Mutating an antibody Fv against a Bacteroidales carboxypeptidase-like regulatory domain-containing protein

The target is a carboxypeptidase-like regulatory domain-containing protein from Bacteroidales: MKKCLLLLGAVIFLLSGCGTYNYDIFASVSGVITDAADGTPLENVSVTIIPGANSILTGADGKFNFSDLEEGQYTVSVQKSGYQSNRKTITAVSGETVNADITMAIIPTN

Starting Fv, with VH and VL each numbered sequentially: VH: QVQLVESGGGSVQPGRSLRLSCEASGFTFSSSTMHWVRQPPGKGLEWVSSIYTGGGITAYADSVKGRFTISRDNARNSLYLQMNSLRLEDTAFYYCAKEPDYTRRYPPSRGYWGQGTLVTVSS VL: QSVLTQPPSASGTPGQRVTISCSGSSSNIDGSPVYWYQQLPGTAPKLLIYRNSKRPSGVPDRFSGSRSGTSASLAISGLRSEDEADYYCAAYDLSGTIKLVFGTGTKVTVL

In silico complex, binder last:
């Protein structure tokens, strides 16, 4: 098998060697949002990636994914009612899925 | 060619409502985060509201929260701002603005602004 | 309620370099890309700089941007009379619900 396979995305390539065309390979950022105290996944978390300001709400599994990204620095910011906001800065790398798991703590009450 | 055309501005009395529209063309509207930004005559830019791609998530400036509602119709390439309970301080040019595109699937589409529509709130 | 602070004005003669600062905080510029907008008199704002230092197609390379820590800077080299405009920085505030924040604006005058 050739390691430089046909890629189905922006551009299709056939090569005898290996590697990927970095300008044609997109990056992804994914992760799971969990409760800091018990590690359970958090639903209905607003997850926003900056730049681009694309946003999603998590389901019961607490998962999120942002795909088709240009490489570079991103910040993933999370908000949920009753929880302290949080964020994580990562560098997205072409051809990879970078992990941005984030925990959230309940807002302390007096 | 990217175009954003705002409409729906006008003169109204305090407490009344207006609905602004922004018609978009020349880019993939459904995959773009959109903003409303206002500028009182002779003053600086003030962010009003955003509607993010995916999930329909919205955000509002504190000064308009509870009175203004941002929405979009992806089938019609249209962005809206419903402005209720208008106040004198809401008098401004209202701009529709597109977030720059940060994906690799399409040729990059940069941020663009419409020409603005004037909202005047006066007695 | 956050705002990015810019000097209210800056000036230079044709051919000079003018810089405009944009002061923010750890809740905005430190974690957000910085945008710069040019607003010529009587017109809508136009994007000059995105992702701190990138220029859209059609923006001359005499416009440059940078970010360091909680601050950003726009530089205009080879100042021209058509550069007389208002300039705004912008960034996202990340301290709570994501909000776009504009700078206070800088009027550039060409002497």
């Amino acid at each position: 098998m050739k390691k430089c396979l046909l890629l189905l995305g922006a551009v299709i390539f056939l090569l005898s060697g290996c590697g990927t065309y970095n300008y044609d390979i997109f990056a992804s950022v994914s992760g799971v949002i969990t409760d800091a105290a018990d590690g359970t996944p958090l639903e209905n978390v607003s997850v926003t990636i900056i730049p681009g300001a694309n946003s999603i709400l998590t389901g019961a599994d607490g998962k999120f994914n942002f795909s088709d990204l240009e490489e570079g620095q991103y910040t993933v910011s999370v908000q949920k009612s009753g929880y302290q906001s949080n964020r994580k800065t990562i560098t997205a790398v072409s051809g990879e899925t970078v992990n941005a798991d984030i925990t959230m703590a309940i807002i302390p009450t007096n | 060619q990217v175009q954003l055309v705002e409409s729906g501005g006008g003169s109204v009395q305090p407490g009344r409502s207006l609905r602004l529209s922004c018609e978009a063309s020349g880019f993939t509207f459904s995959s773009s985060t959109m903003h409303w930004v206002r500028q009182p005559p002779g003053k600086g830019l003030e962010w009003v509201s955003s509607i993010y791609t995916g999930g329909g998530i919205t955000a509002y400036a504190d000064s308009v929260k509870g009175r203004f509602t941002i929405s979009r119709d992806n089938a019609r390439n249209s962005l809206y701002l419903q402005m209720n309970s208008l106040r004198l301080e809401d008098t401004a040019f209202y701009y529709c603005a597109k977030e720059p595109d940060y994906t690799r699937r399409y040729p990059p589409s940069r941020g663009y602004w419409g020409q603005g529509t004037l909202v005047t709130v006066s007695s | 309620q956050s705002v990015l602070t810019q000097p209210p004005s800056a000036s230079g003669t044709p051919g000079q370099r003018v810089t405009i600062s944009c002061s923010g905080s750890s809740s905005n510029i430190d974690g957000s890309p910085v945008y710069w907008y040019q607003q010529l008199p009587g017109t809508a704002p136009k994007l000059l700089i995105y992702r701190n230092s990138k220029r859209p197609s059609g923006v001359p390379d005499r416009f440059s941007g940078s970010r360091s820590g909680t601050s950003a800077s726009l530089a205009i080299s080879g100042l021209r009379s058509e550069d007389e405009a208002d300039y705004y920085c912008a960034a996202y505030d990340l301290s709570g619900t994501i909000k776009l924040v504009f700078g206070t604006g800088t009027k550039v005058t060409v002497l």

All structures and binding outcomes here come from computation, and none has been measured.

1. Mutating VH Glu99 to Leu makes predicted affinity fall sharply. In the starting design, this CDR-H3 glutamate rests against target Gly52, in a loop. The leucine version cannot be placed on the target reliably, so there are no new contacts to explain the loss. The site may need a polar side chain, but that is only an inference. The starting design remains the parent sequence.

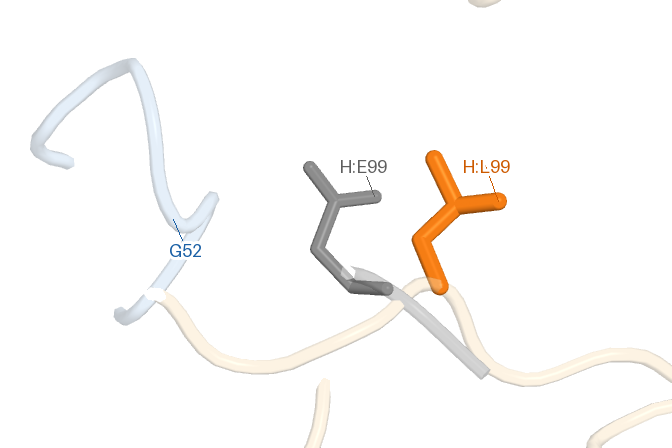
VH Glu99 to Leu beside target Gly52, with the old side chain in gray, the new one in orange and the target in blue. The close-ups each come from a single predicted structure, whose polar contacts are dashed; the text follows the consensus of the predictions, so the two can differ.

2. VH Tyr102 to Lys is predicted to impair binding. The CDR-H3 tyrosine lies against target Pro51 and Gly52, and its backbone hydrogen-bonds to that of target Glu70. Lysine keeps Gly52 and reaches target Leu69, but gives up the proline contact and the backbone bond. VL Arg51 also loses its bond to the backbone of target Gln73. A flat ring probably fits this loop better than a flexible, charged chain, and Tyr102 stays.

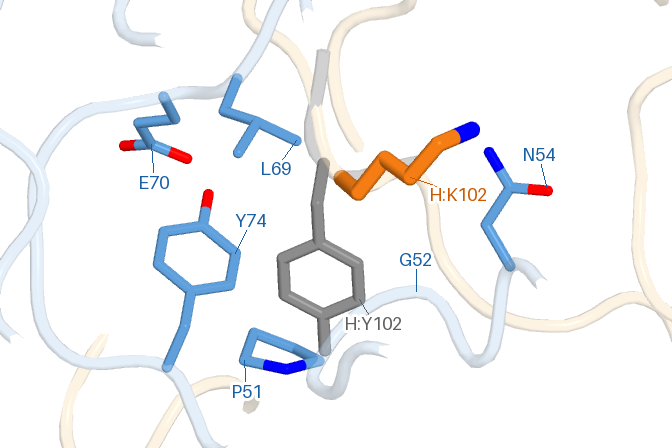
VH Tyr102 to Lys, with target Pro51, Gly52, Leu69 and Glu70.

3. With VL Tyr92 to Phe, predicted affinity is about the same. The CDR-L3 tyrosine touches target Ile50 and Ala53, while phenylalanine keeps only Ile50. The salt bridge from VL Arg51 to target Glu70 also disappears. The hydroxyl seems dispensable, but removing it brings no advantage, so the parent sequence is unchanged.

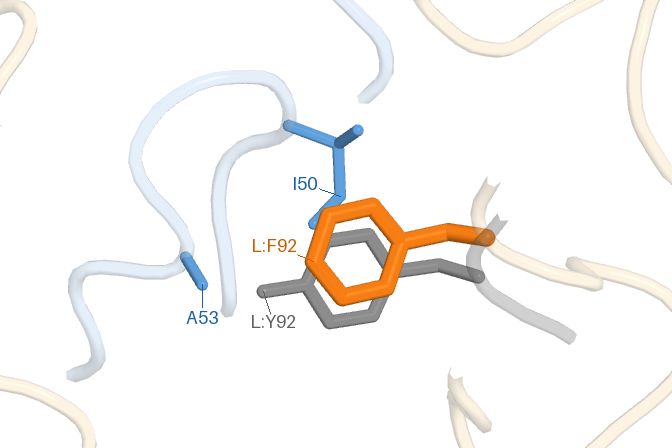
VL Tyr92 to Phe, with target Ile50 and Ala53.

4. VH Ile57 to Leu makes little difference to predicted binding. In CDR-H2, isoleucine covers target Ser46 and the strand residues Ser55, Ile56 and Leu57, whereas the differently branched leucine reaches only Ser46. VL Ile98 gains contact with target Ile50, but VL Tyr92 leaves target Ala53, and both VH Tyr102 and VL Arg51 lose their polar links to target Glu70. The contacts do not explain why this costs so little. Ile57 is retained.

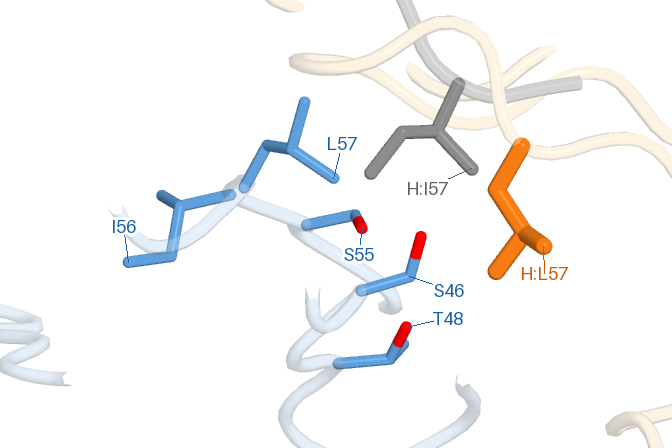
VH Ile57 to Leu, with target Ser46, Ser55, Ile56 and Leu57.

5. VL Asn28 to Asp gives a predicted gain. This CDR-L1 asparagine has no consistent contact with the target, and aspartate only grazes target Arg87. Over in CDR-H2, VH Thr53 and Gly54 form new hydrogen bonds to target Ser55. Meanwhile, VL Ser26 loses its backbone bond to Arg87, and VL Tyr92 loses contact with target Ala53. A negative charge near the arginine may help, as may a small shift in how the Fv sits. Asp28 joins the parent sequence.

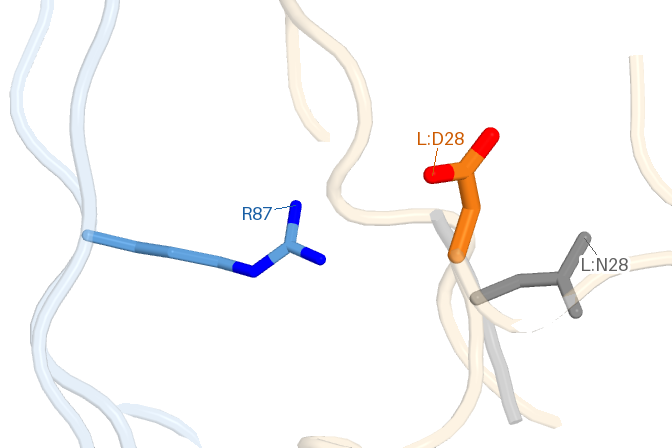
VL Asn28 to Asp, with target Arg87.

6. Predicted affinity holds roughly steady for VH Tyr52 to Leu. In the current parent sequence, this CDR-H2 tyrosine leans on target Ala53. Leucine keeps that contact and adds target Thr48 and Ser55, but neighbouring VH Thr53 loses hydrogen bonds to Ser55, and VL Ile98 comes off target Ser77. The extra packing may simply offset these losses. The mutation is not carried forward.

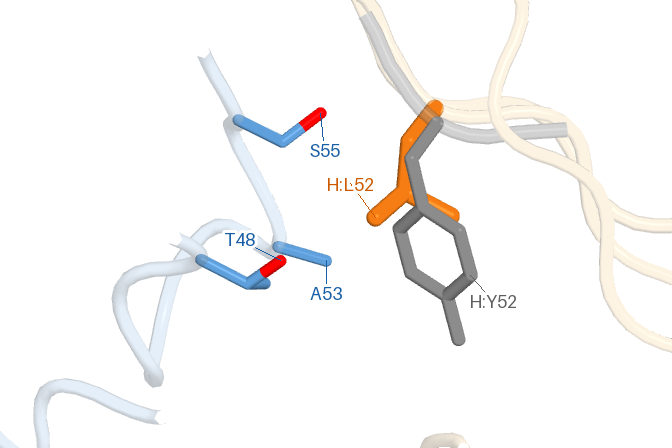
VH Tyr52 to Leu, with target Thr48, Ala53 and Ser55.

7. VL Arg51 to Lys produces a large predicted loss. The CDR-L2 arginine sits against target Pro51, forms a salt bridge with target Glu70, and hydrogen-bonds to target Tyr74 and the backbone of target Gln73. Lysine preserves the packing and the salt bridge but neither hydrogen bond, and VH Thr53 loses a bond to target Ser55. Positive charge alone appears insufficient, perhaps because arginine's broad guanidinium group can reach several partners at once. Arg51 stays.

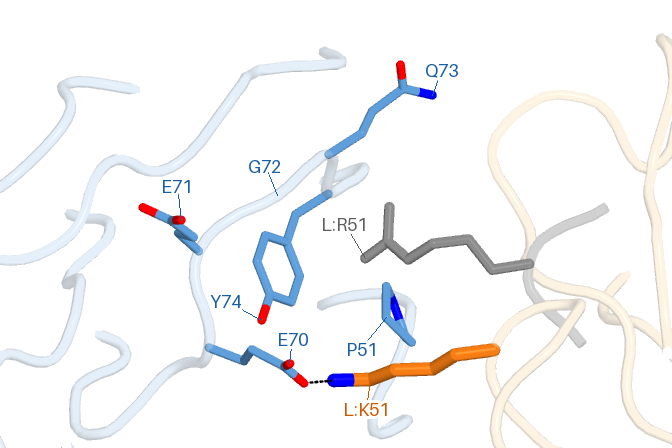
VL Arg51 to Lys, with target Pro51, Glu70, Gln73 and Tyr74.

8. On mutating VL Arg51 to Met, predicted affinity falls. Methionine lies against target Pro51, Gly72 and Tyr74, but replaces neither the salt bridge nor the hydrogen bonds of arginine. VH Thr53 and Gly54 also lose bonds to target Ser55. Packing apparently cannot stand in for the polar network, although the contacts leave it unclear why methionine costs less than lysine. The parent sequence is unchanged.

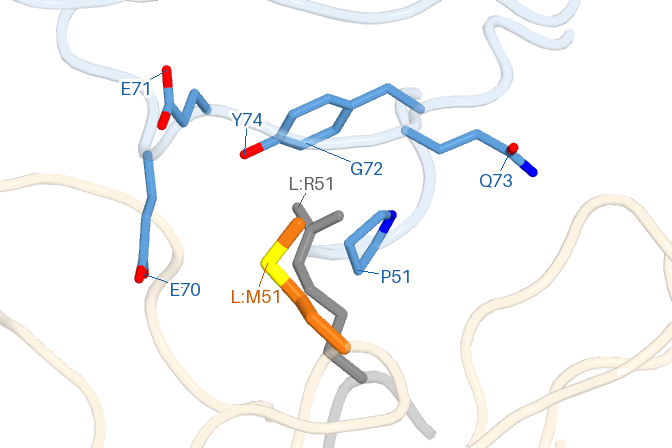
VL Arg51 to Met, with target Pro51, Glu70, Gly72, Gln73 and Tyr74.

9. VH Tyr52 to Asn is predicted to improve binding. Where tyrosine touches target Ala53, asparagine sits against target Ser55 and hydrogen-bonds to its backbone. VH Thr53 trades its bonds with Ser55 for packing and a backbone hydrogen bond with target Asn54, and VH Ile57 gains contact with Ser55. Since leucine is similar in size and brings no predicted gain, the benefit probably comes from the amide pairing with the target strand. Asn52 is carried forward alongside VL Asp28.

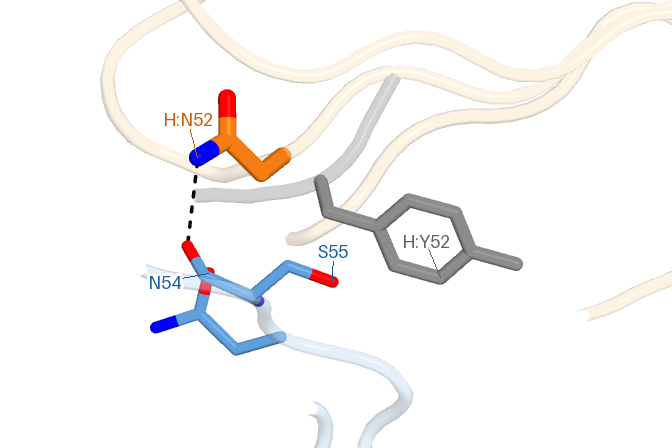
VH Tyr52 to Asn, with target Asn54 and Ser55 and the old binder superimposed on the new pose.

10. VL Thr97 to Met leaves predicted affinity essentially unchanged. The CDR-L3 threonine only brushes target Gln79, and methionine finds no lasting partner. Elsewhere, the backbone of VL Ser27 gains a hydrogen bond to target Arg87. A longer hydrophobic side chain seems to have nothing to settle against here, and Thr97 is kept.

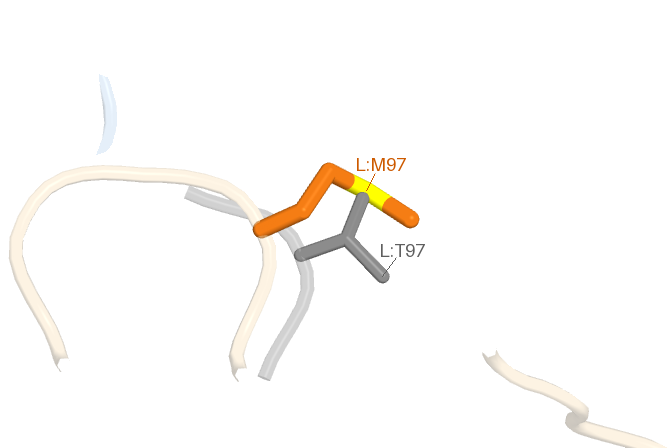
VL Thr97 to Met, with no target residue near enough to be drawn.

11. With VL Tyr92 to Leu, predicted affinity falls steeply. Tyrosine contacts target Ile50 and Ala53 in this parent sequence, and leucine keeps only Ile50. VL Arg51 gains packing against target Tyr74, but VH Asn52 loses its bond to the backbone of target Ser55, and VH Thr53 loses its bonds to target Asn54. Phenylalanine also gives up Ala53 yet is tolerated, albeit in an earlier parent sequence. This suggests that the aromatic ring matters, perhaps by holding the Fv where CDR-H2 can engage. Tyr92 stays.

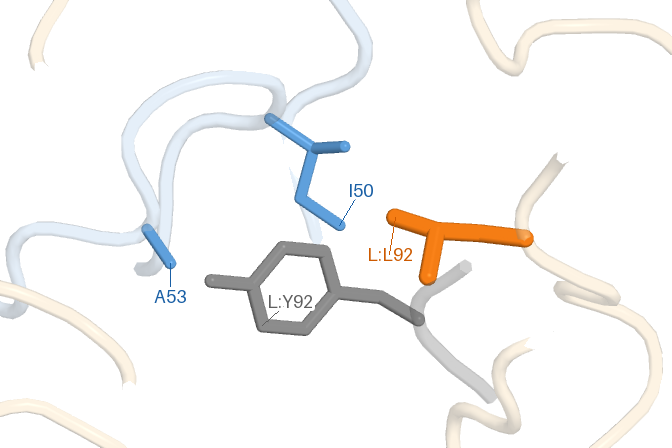
VL Tyr92 to Leu, with target Ile50 and Ala53.

12. VL Arg51 to Ile brings a predicted loss. Isoleucine still touches target Pro51 but makes none of arginine's polar bonds to target Glu70, Gln73 and Tyr74. CDR-H3 contacts shift too: VH Tyr102 loses its backbone bond to Glu70, VH Thr103 leaves target Asp68, and VH Arg104 leaves target Phe26 while gaining hydrogen bonds to target Glu70 and Ser94. Lysine, methionine and isoleucine all lack the bonds to Gln73 and Tyr74, which makes that a plausible shared cause. The parent sequence keeps arginine.

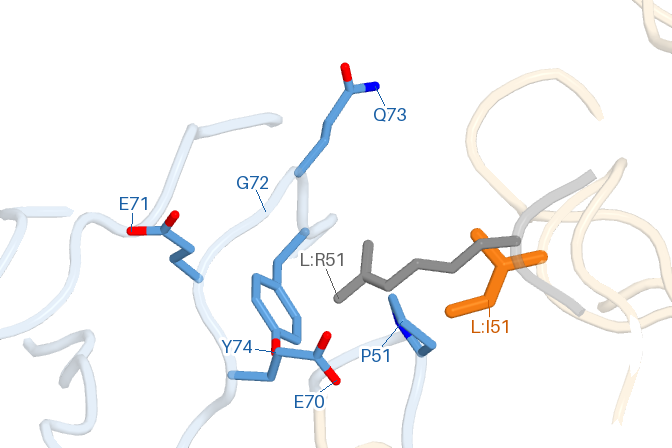
VL Arg51 to Ile, with target Pro51, Glu70, Gln73 and Tyr74.

13. VL Thr97 to Asp has no clear effect on predicted binding. Like threonine, aspartate makes only glancing contact with target Gln79, while nearby VL Leu94 loses contact with target Ile50. With both a hydrophobic and an acidic replacement tolerated, this side chain probably contributes little. The mutation is not kept.

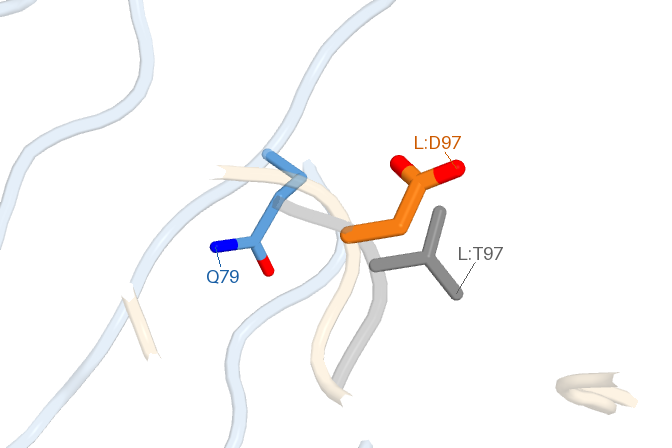
VL Thr97 to Asp, with target Gln79.

14. On mutating VH Arg104 to Pro, predicted affinity rises. The CDR-H3 arginine touches target Phe26 and Glu70, and its backbone hydrogen-bonds to that of target Asp68. Proline, which has no backbone NH, lacks that bond but nestles against target Ile25 and Leu69 as well as Phe26 and Glu70. Adjacent VH Thr103 switches from packing against Asp68 to bonding with its backbone, and VL Leu94 loses contact with target Ile50. The compact ring likely suits this largely hydrophobic patch and may also stiffen the loop. Pro104 is kept.

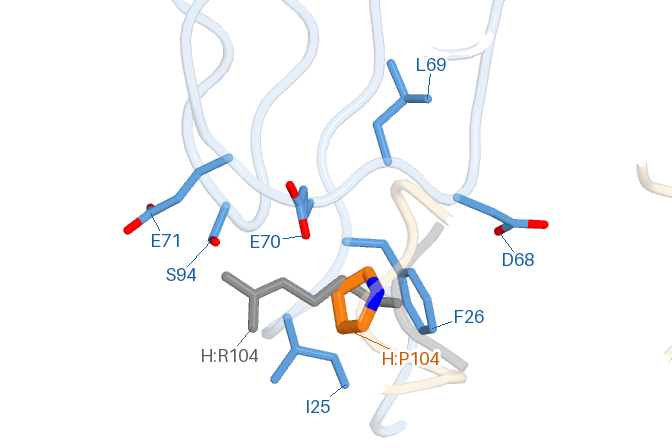
VH Arg104 to Pro, with target Ile25, Phe26, Asp68, Leu69 and Glu70.

The best design combines VL Asn28 to Asp, VH Tyr52 to Asn and VH Arg104 to Pro. It shows a large predicted gain over the start, and its interface is modelled with confidence.

Final sequence: VH: QVQLVESGGGSVQPGRSLRLSCEASGFTFSSSTMHWVRQPPGKGLEWVSSINTGGGITAYADSVKGRFTISRDNARNSLYLQMNSLRLEDTAFYYCAKEPDYTPRYPPSRGYWGQGTLVTVSS VL: QSVLTQPPSASGTPGQRVTISCSGSSSDIDGSPVYWYQQLPGTAPKLLIYRNSKRPSGVPDRFSGSRSGTSASLAISGLRSEDEADYYCAAYDLSGTIKLVFGTGTKVTVL

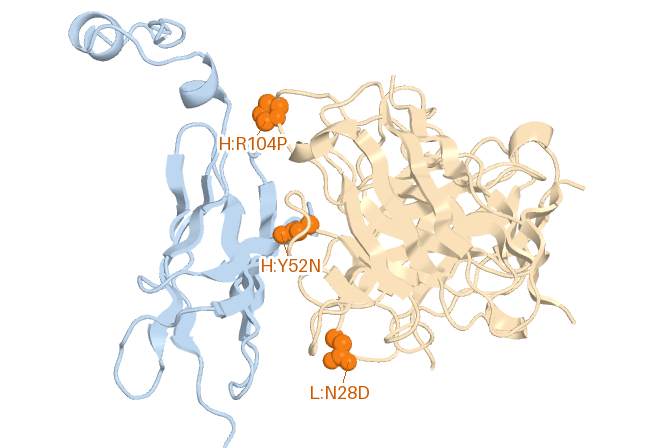
The whole final complex, with the target in pale blue, the binder in pale orange and the side chains that differ from the start as orange spheres.

Against this target, the predictions favor a binder that surrounds the target stretch from Ile50 to Ser55. That means an aromatic ring at VL 92 against target Ile50, tyrosine at VH 102 over target Pro51 and Gly52, and glutamate at VH 99 beside Gly52. At VH 52, they favor a small amide that can bond to the backbone of target Ser55. Beyond that stretch, they favor arginine at VL 51 to link target Glu70, Gln73 and Tyr74, and proline at VH 104 against target Ile25, Phe26 and Leu69. Aspartate is preferred at VL 28 near target Arg87, though its effect may be indirect.

The mutations to avoid most are leucine at VH 99 or VL 92 and lysine at VL 51, each a large predicted loss. Methionine or isoleucine at VL 51 and lysine at VH 102 are also predicted to impair binding. There is more freedom at VL 97 and in the choice of isoleucine or leucine at VH 57, where the tested mutations leave predicted affinity about the same.